# Side-chain swaps in a minibinder against a DUF4332 domain-containing protein

Target, a DUF4332 domain-containing protein: MTYPLSQIDGLGPLAAAKLKAQGIRTTETLLERAGTYKGRKELATTTGLCEKQILVWANIADCMRIKGMGRARAELIRAAGVATVREFALRNPTRLAQAMAEANAKRKLVRVLPSEKSVGQLIERAKKLPLKISY

Starting minibinder: GEEEVRERIERLKEHVNDGDAEMISIVAHYEGDVLLEEVKRGNYSPELKEEILNLLREALRKVESDFAKDSLERVIRELE

Backbone model:
């Protein structure tokens, strides 16, 4: 799925304007341009944005490629301690669902928690995604 | 090949030396898996394998994520 930059948690209007000035308007284009080490260094130079922050946003955009994920569940998974799609694909569904429930109890990121079965389905979809981020 | 492996080692060293535990966690377990697969695929010198092991052990001392710790411990055991 492709989303506007505004759907990336933590990516504010100023950062979005800087990325748009470089031709980056969507999660798909952000992954294409910021998925590589060299691409992130070039974007940091041209935009003045921090390389670490660009990598975080790229990983959020990457997670949002998962069918059924969307912004809210991507934010919840990150609150549960999952930084990357590769990490998500390797998580145990039962233990991750528990971590997500704990994170949501504190931050109330979603109204209805995804079931353990739904988390497992998202993990299986993540395993099938081609890798887009290198380091 | 060996040149690509050395380039990966140098990039990982930069992150580990910077000392940012969050960034080390993100990069180290990814690069650890890549390096493990490369070592399994090829015939690399014992010196290069030991260099990789030492770097991953240093990364392990600096990561704070339990997932990254478990991942690195597994990779180190498989390379030893």
């Amino acid at each position: 799925m492709t989303y506007p930059l505004s759907q990336i948690d933590g990516l504010g209007p100023l950062a979005a304007a800087k990325l748009k000035a470089q031709g980056i308007r969507t999660t798909e284009t952000l992954l294409e341009r910021a998925g590589t080490y060299k691409g992130r260094k070039e974007l940091a130079t041209t935009t003045g944005l921090c390389e670490k922050q660009i990598l975080v946003w790229a990983n959020i955009a990457d997670c949002m490629r998962i069918k059924g994920m969307g912004r809210a569940r991507a934010e919840l998974i990150r609150a549960a301690g999952v930084a990357t799609v590769r990490e998500f694909a390797l998580r145990n569904p039962t233990r991750l669902a528990q971590a997500m429930a704990e994170a949501n109890a504190k931050r109330k990121l979603v109204r209805v928690l995804p079931s353990e079965k739904s988390v497992g389905q998202l993990i299986e979809r993540a395993k099938k995604l081609p890798l887009k981020i290198s380091y | 090949g060996e040149e690509e492996v050395r380039e990966r080692i140098e990039r990982l060293k930069e992150h580990v030396n910077d000392g940012d535990a969050e960034m080390i966690s993100i990069v180290a377990h990814y690069e650890g898996d890549v390096l493990l697969e490369e070592v399994k695929r090829g015939n690399y010198s014992p010196e290069l394998k030991e260099e990789i092991l030492n770097l991953l052990r240093e990364a392990l001392r600096k990561v704070e994520s339990d997932f990254a710790k478990d991942s690195l411990e597994r990779v180190i055991r498989e390379l030893e």

All structures and outcomes described here are computed predictions, not experimental measurements.

## Round 1: D20E, I26R, Y30F, F67Y

Benchmarked against the starting design, the variant carrying D20E, I26R, Y30F and F67Y ranks lower for predicted binding. The swaps fall in a binder loop (20), helix 2 (26 and 30) and helix 4 (67). Neither design docks reliably, so contacts cannot explain the decline. The starting design remains the current lead.

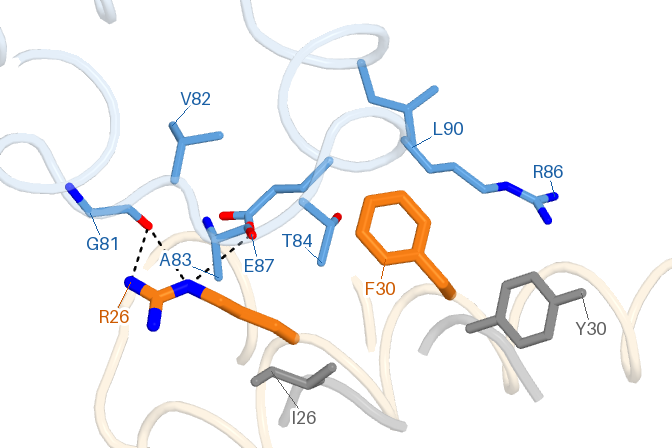
Y30F and I26R are shown with target A83, T84, R86, E87 and L90, with old side chains gray, new ones orange and target residues blue. Here and below, any dashes link polar atoms that lie close in one sampled model; the discussion ignores those that don't recur across predictions.

## Round 2: G1S, H15G, E50R, L56Y

With G1S, H15G, E50R and L56Y, the binder is predicted to be on par with the current lead. These swaps alter the binder's N-terminus, helix 1 (15) and helix 3 (50 and 56). Its placement on the target stays uncertain, and none is retained.

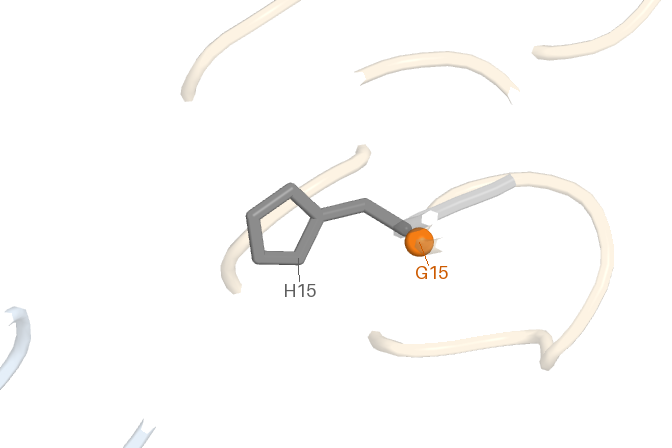
H15G is shown with the old binder laid onto the new pose and no target residue near enough to draw.

## Round 3: R11D, V27I, Y30K, F67K

Adding R11D, V27I, Y30K and F67K is expected to weaken binding. The set reverses a charge in binder helix 1, enlarges a branched side chain in helix 2, and replaces aromatic rings in helices 2 and 4 with lysine. There is still no dependable binding mode to interpret, and the swaps are discarded.

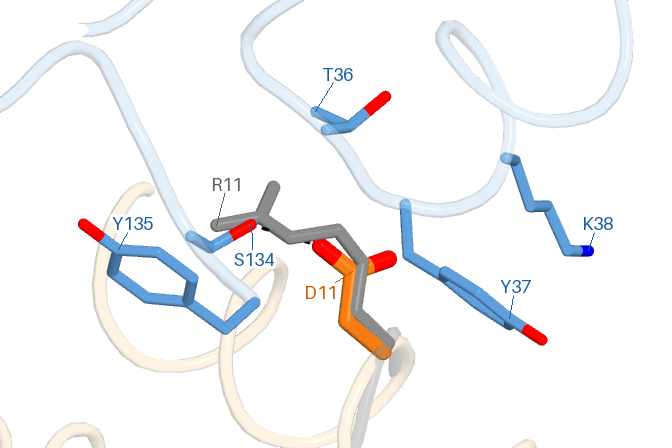
R11D is shown near target Y37, K38 and Y135, with the old binder laid onto the new pose.

## Round 4: Y30E, E31L

The model estimates that Y30E and E31L, adjacent in binder helix 2, greatly boost binding. A defined pose emerges, in which binder E30 rests against the target's terminal Y135 and hydrogen-bonds to its backbone. Binder L31 makes no persistent contact. This round alone cannot divide the credit, and both swaps enter the new current lead.

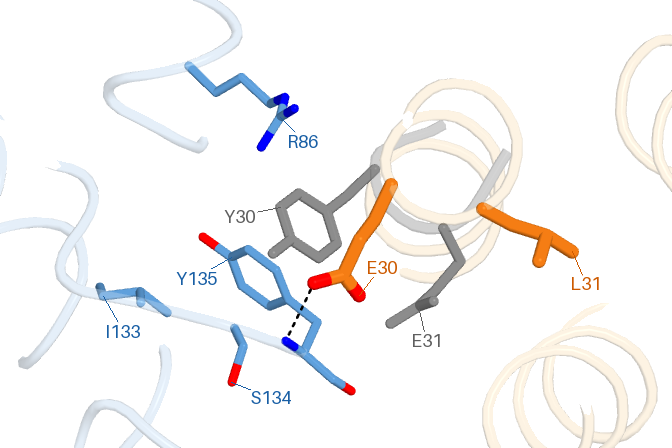
Y30E and E31L are shown with target R86, I133, S134 and Y135.

## Round 5: R11L, I26D, E30L, D33W

The combination of R11L, I26D, E30L and D33W is flagged for a large predicted loss of affinity. In the current lead, binder R11 (helix 1) touches target Y37 and hydrogen-bonds, like binder E30, to the backbone of target Y135. In helix 2, binder I26 lies against target T84 and Y135, while binder D33 forms a salt bridge with target R86.

The variant no longer docks reliably and is dropped. Removing these polar partners while putting a charge at a nonpolar contact plausibly costs too much.

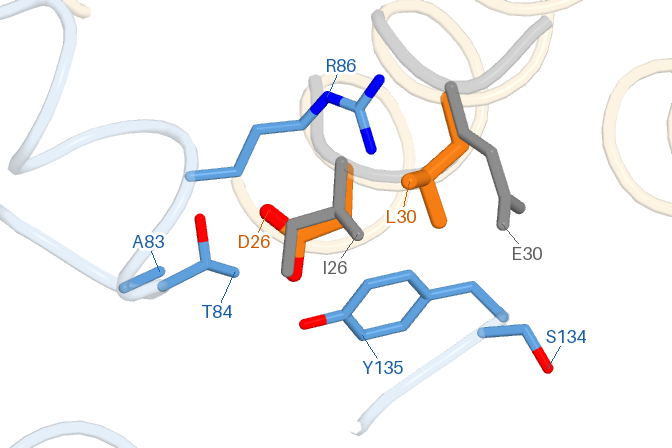
I26D and E30L are shown with target A83, T84, R86 and Y135, with the variant laid onto the earlier design's pose.

## Round 6: R8K, R11F, I26M, D33M

Together, R8K, R11F, I26M and D33M sharply weaken predicted binding. Binder R8, in helix 1, only grazes target S134 and Y135. The other swaps again remove the hydrogen-bonding side chain of binder R11 and the charge of binder D33, and make position 26 more flexible. The pose becomes uncertain, with no single cause identifiable, and the current lead stands.

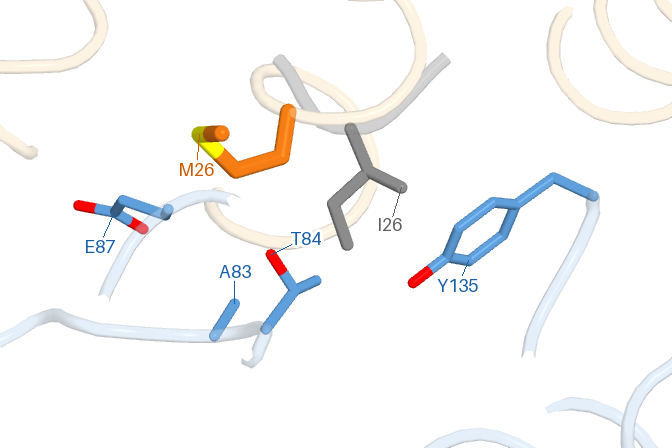
I26M is shown with target A83, T84, E87 and Y135.

## Round 7: E30Y

Benchmarked against the current lead, E30Y ranks about equally for predicted binding. The restored binder tyrosine gives up the backbone hydrogen bond to target Y135 but lies against target S134 and Y135. E30 is kept.

This variant differs from the starting design only by E31L, which suggests that E31L supplies much of the round 4 gain in this background. The contacts do not show why.

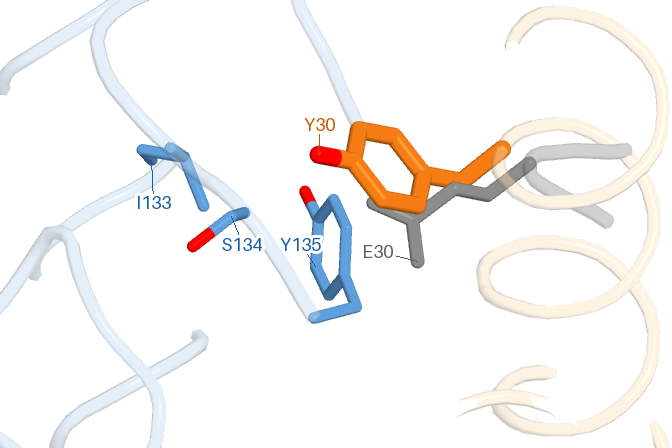
E30Y is shown with target I133, S134 and Y135.

## Round 8: R8Y, D20Y, E22D, E30K

With R8Y, D20Y, E22D and E30K, the binder is predicted to be far looser than the current lead. Beforehand, binder D20 reaches from its loop to form a salt bridge with target K52, and binder E22 (helix 2) touches target A83. The variant has no well-defined placement and is discarded. Losing acidic groups opposite target K52 and R86 may contribute, although no swap is isolated.

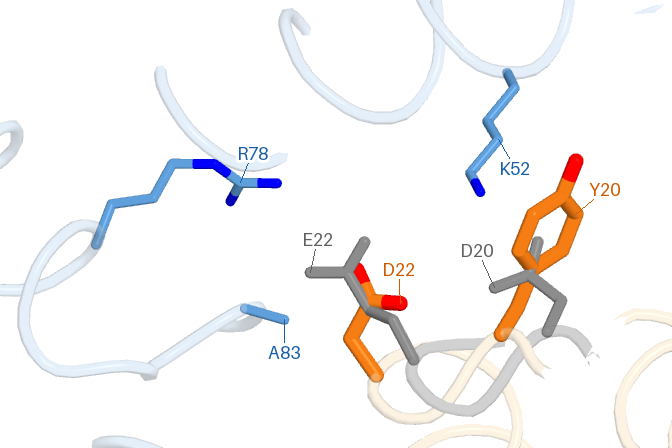
E22D and D20Y are shown with target K52, R78 and A83, with the variant laid onto the earlier design's pose.

## Round 9: E22D, M23G, I26M, F67I

Adding E22D, M23G, I26M and F67I is expected to make binding much weaker. In the current lead, binder M23 (helix 2) meets target L55, and binder F67 (helix 4) covers target E87, L90 and R91. The variant loses its defined pose and is not kept. Reshaping several packing side chains at once probably spoils the fit, and glycine may also destabilize helix 2.

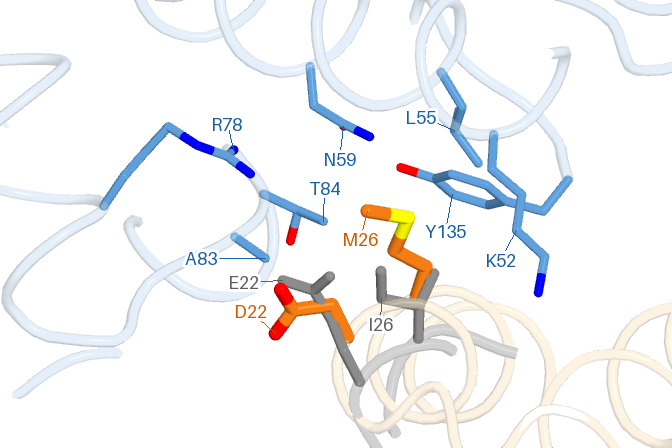
I26M and E22D are shown with target L55, R78, A83, T84 and Y135.

## Round 10: D18E

The model estimates that D18E diminishes binding. Binder D18, at the end of helix 1, has no lasting contact with the target, yet lengthening it by a methylene leaves the pose uncertain. The contacts offer no explanation, and D18 stays in the current lead.

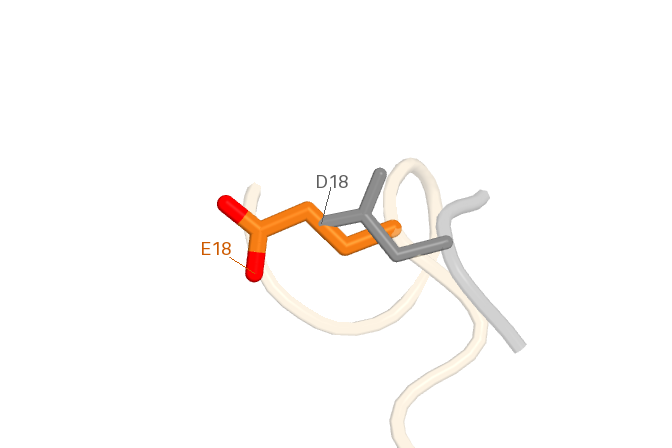
D18E is shown with no target residue within drawing range.

## Round 11: E30L, F67W

The pair E30L and F67W is flagged for a large predicted drop in affinity. Leucine cannot reproduce binder E30's hydrogen bond to target Y135, though round 7 suggests that bond is dispensable. Tryptophan may be too bulky where binder F67 meets target E87, L90 and R91. Reliable docking is lost, either swap could be responsible, and neither is retained.

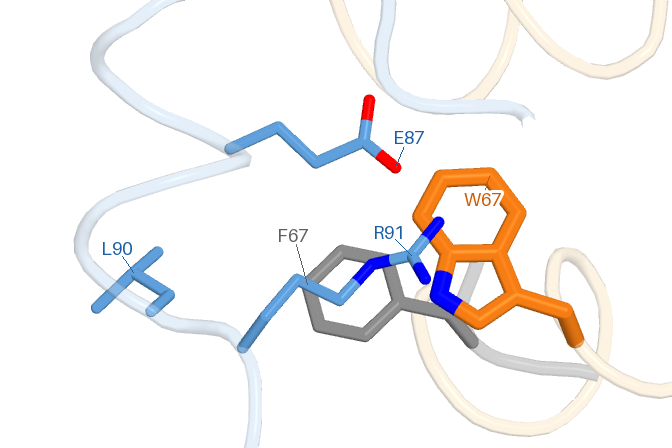
F67W is shown with target E87, L90 and R91, with the variant laid onto the earlier design's pose.

## Round 12: H29W

H29W greatly strengthens predicted binding. Binder H29, in helix 2, has no steady partner, whereas tryptophan lies against target R86, E87 and L90. Its broad ring probably suits this patch, where leucine and the aliphatic stems of charged residues offer nonpolar surface.

The pose also shifts. Binder D18 gains a salt bridge with target K52, binder M23 moves from target L55 to K52, and binder V27 reaches target Y135. Binder R11 loses its backbone hydrogen bond, and binder I26 leaves target T84. The variant becomes the current lead.

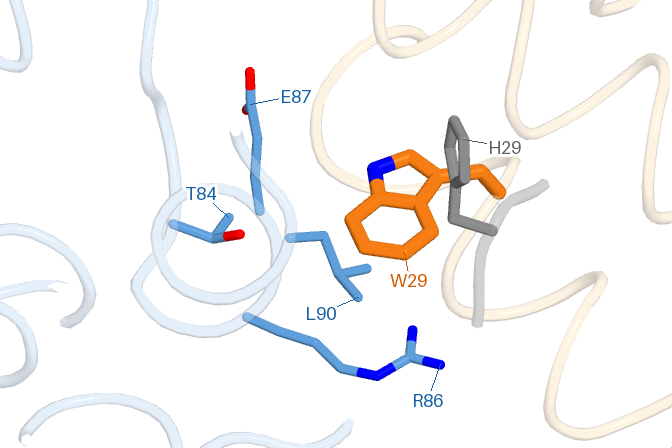
H29W is shown with target T84, R86, E87 and L90.

## Round 13: W29A, E30Y

Benchmarked against the current lead, the variant with W29A and E30Y ranks far lower for predicted binding. Binder A29 cannot reach the patch that tryptophan covers. Binder Y30 still touches target Y135 but lacks the salt bridge that E30 now makes with target R86. The pose shifts, separating binder D18 from target K52.

Loss of the indole ring is a likely contributor, but the neutrality of E30Y in round 7 may not hold in this pose. Both swaps are dropped.

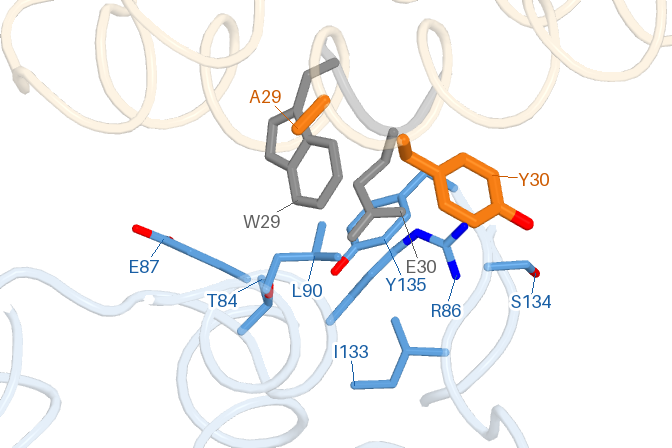
E30Y and W29A are shown with target R86, E87, L90 and Y135.

## Round 14: H15Y, D18E, M23I, E30R

With H15Y, D18E, M23I and E30R, the binder is predicted to be tighter than the current lead. In helix 1, binder H15 has no stable contact, but Y15 nestles among target Y37, E51, K52 and L55 and hydrogen-bonds to target R40 and E51. A ring with a polar tip appears well matched to this mixed site.

Binder E18 keeps the salt bridge to target K52 and now also rests against it, while binder I23 preserves methionine's contact with that lysine. Binder R30 stays against target R86 and Y135 without a salt bridge. Elsewhere, binder E14 gains target Y37 and a salt bridge to target K41, but approaches the like-charged target E51. Binder D20 and D33 lose their salt bridges.

Y15 changes the contacts most visibly, although its contribution is not isolated. All four swaps are carried forward, including D18E, which fared poorly alone in an earlier background.

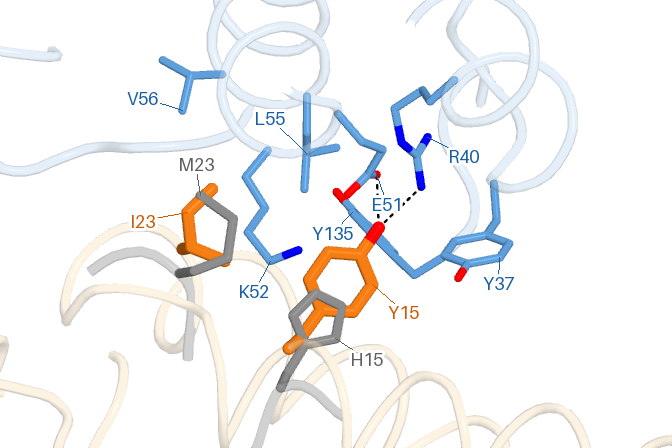
H15Y and M23I are shown with target Y37, R40, E51, K52 and L55.

## Round 15: W29E

Adding W29E is expected to make binding weaker. Binder W29 covers target R86 and L90, whereas glutamate finds no steady partner despite the nearby arginine. Binder D33 regains its salt bridge to target R86 and binder R11 its hydrogen bond to target Y135, but binder E14 and E18 lose packing contacts. This single swap suggests that position 29 benefits more from broad surface than from negative charge. W29 stays.

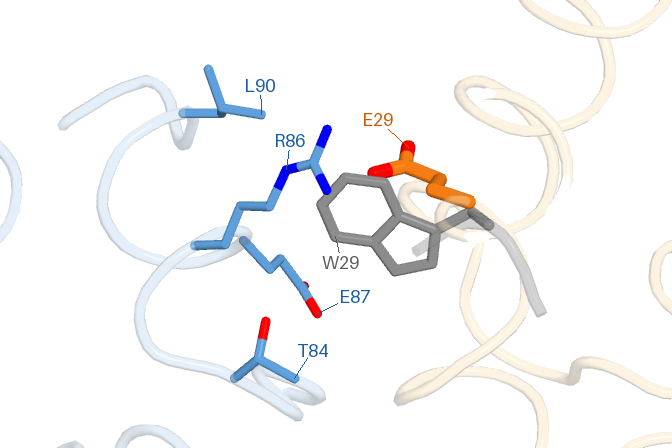
W29E is shown with target T84, R86, E87 and L90.

## Round 16: W29Y, L31Y

The model estimates that W29Y and L31Y greatly diminish binding. The smaller ring at binder position 29 keeps target L90 but loses R86. Binder Y31 retains leucine's contact with target Y135 and adds a hydrogen bond to its backbone, while binder R11 and E14 slip off target Y135 and Y37, respectively. The new bond apparently cannot offset the lost packing, though the swaps are not separable. The current lead is unchanged.

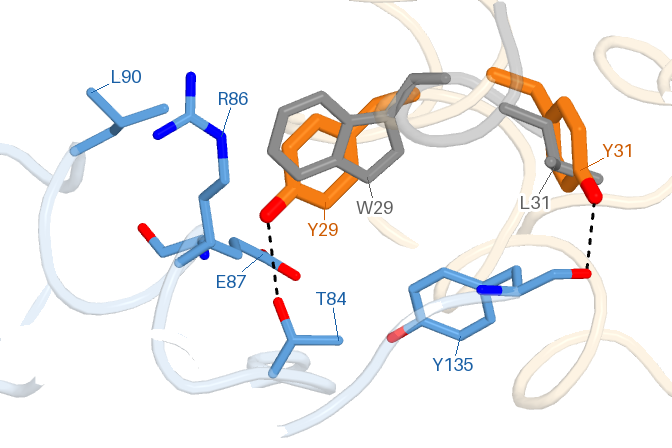
W29Y and L31Y are shown with target R86, E87, L90 and Y135.

## Round 17: I26V, R30Y

The pair I26V and R30Y is flagged for a large predicted loss of affinity. Binder V26 keeps target L55, T84 and Y135 but no longer reaches A83. Binder Y30 keeps target Y135 but not R86, and binder L31 loses touch with target Y135. Thinner packing along helix 2 may explain the result, despite a restored hydrogen bond from binder R11. Neither swap is kept.

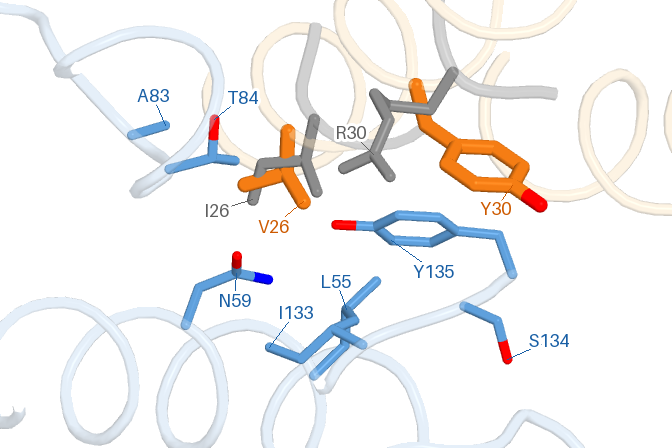
I26V and R30Y are shown with target L55, A83, T84 and Y135.

## Round 18: Y15R, F67Y

Together, Y15R and F67Y sharply weaken predicted binding. Arginine replaces binder Y15's ring and hydrogen bonds with a positive charge near target R40 and K52. Tyrosine adds a hydroxyl where binder F67 meets target E87, L90 and R91. Either could be disruptive, and the variant cannot be placed with confidence, so the current lead stands.

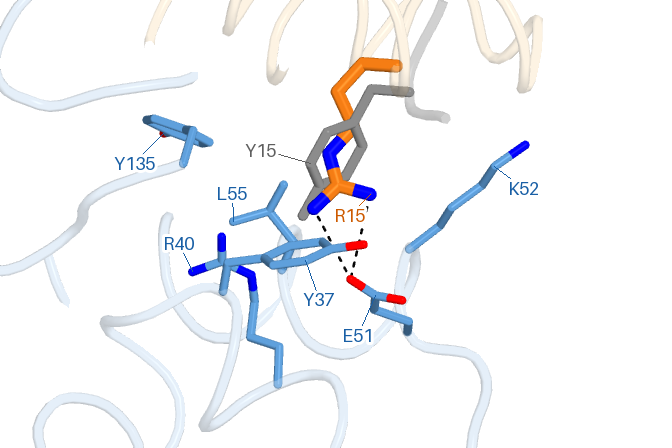
Y15R is shown with target Y37, R40, E51, K52 and L55.

## Round 19: L31E

Benchmarked against the current lead, L31E ranks about equally for predicted binding. Glutamate touches target Y135 as leucine does. Binder R11 regains its backbone hydrogen bond to that residue, while binder E18 loses its packing against target K52. The advantage of leucine inferred in round 7 thus seems to depend on the background. L31 is retained.

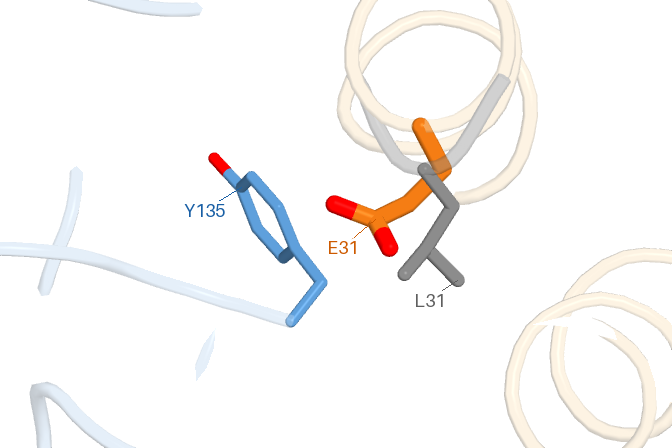
L31E is shown with target Y135.

## Final design and target preferences

The best design overall comes from round 14. It carries H15Y, D18E, M23I, H29W, Y30R and E31L, has a confidently modelled interface, and is predicted to bind far better than the starting design.

Final sequence: GEEEVRERIERLKEYVNEGDAEIISIVAWRLGDVLLEEVKRGNYSPELKEEILNLLREALRKVESDFAKDSLERVIRELE

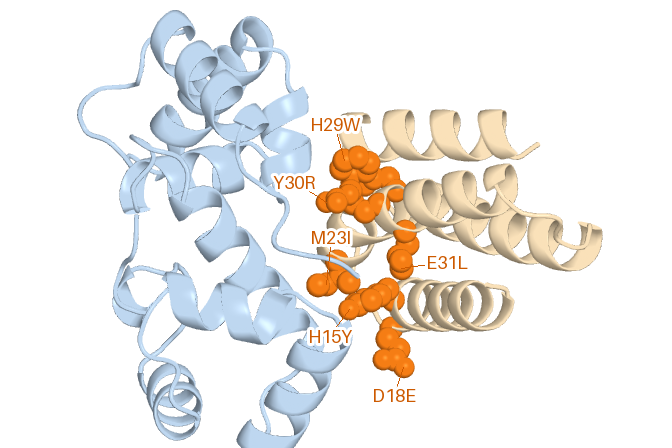
The whole final complex is shown with the target pale blue, the binder pale orange and side chains that differ from the start as orange spheres.

The predictions favor a large aromatic side chain at binder position 29, against target R86 and L90, and tryptophan there has the clearest single-swap support. They also favor tyrosine at binder position 15, combining packing with hydrogen bonds to target R40 and E51. Isoleucine at binder position 26 spans target L55, A83, T84 and Y135, and phenylalanine at 67 covers target E87, L90 and R91. The evidence for positions 15, 26 and 67 comes only from combined swaps.

Around these residues, the modelled interface pairs binder acids with target bases: E14 with K41 and K52, E18 with K52, and E22 with R78. Binder I23 also rests against target K52, while binder R11, V27, R30 and L31 gather around target Y135. Position 31 accepts leucine or glutamate in the final background, and in the later poses the better designs keep position 30 in contact with target R86.

The predictions argue against shrinking or acidifying binder W29, and more tentatively against replacing binder R11, Y15, I26 or F67. They do not favor trading broad packing for an extra hydrogen bond or salt bridge, and they suggest reassessing any swap once the pose has changed.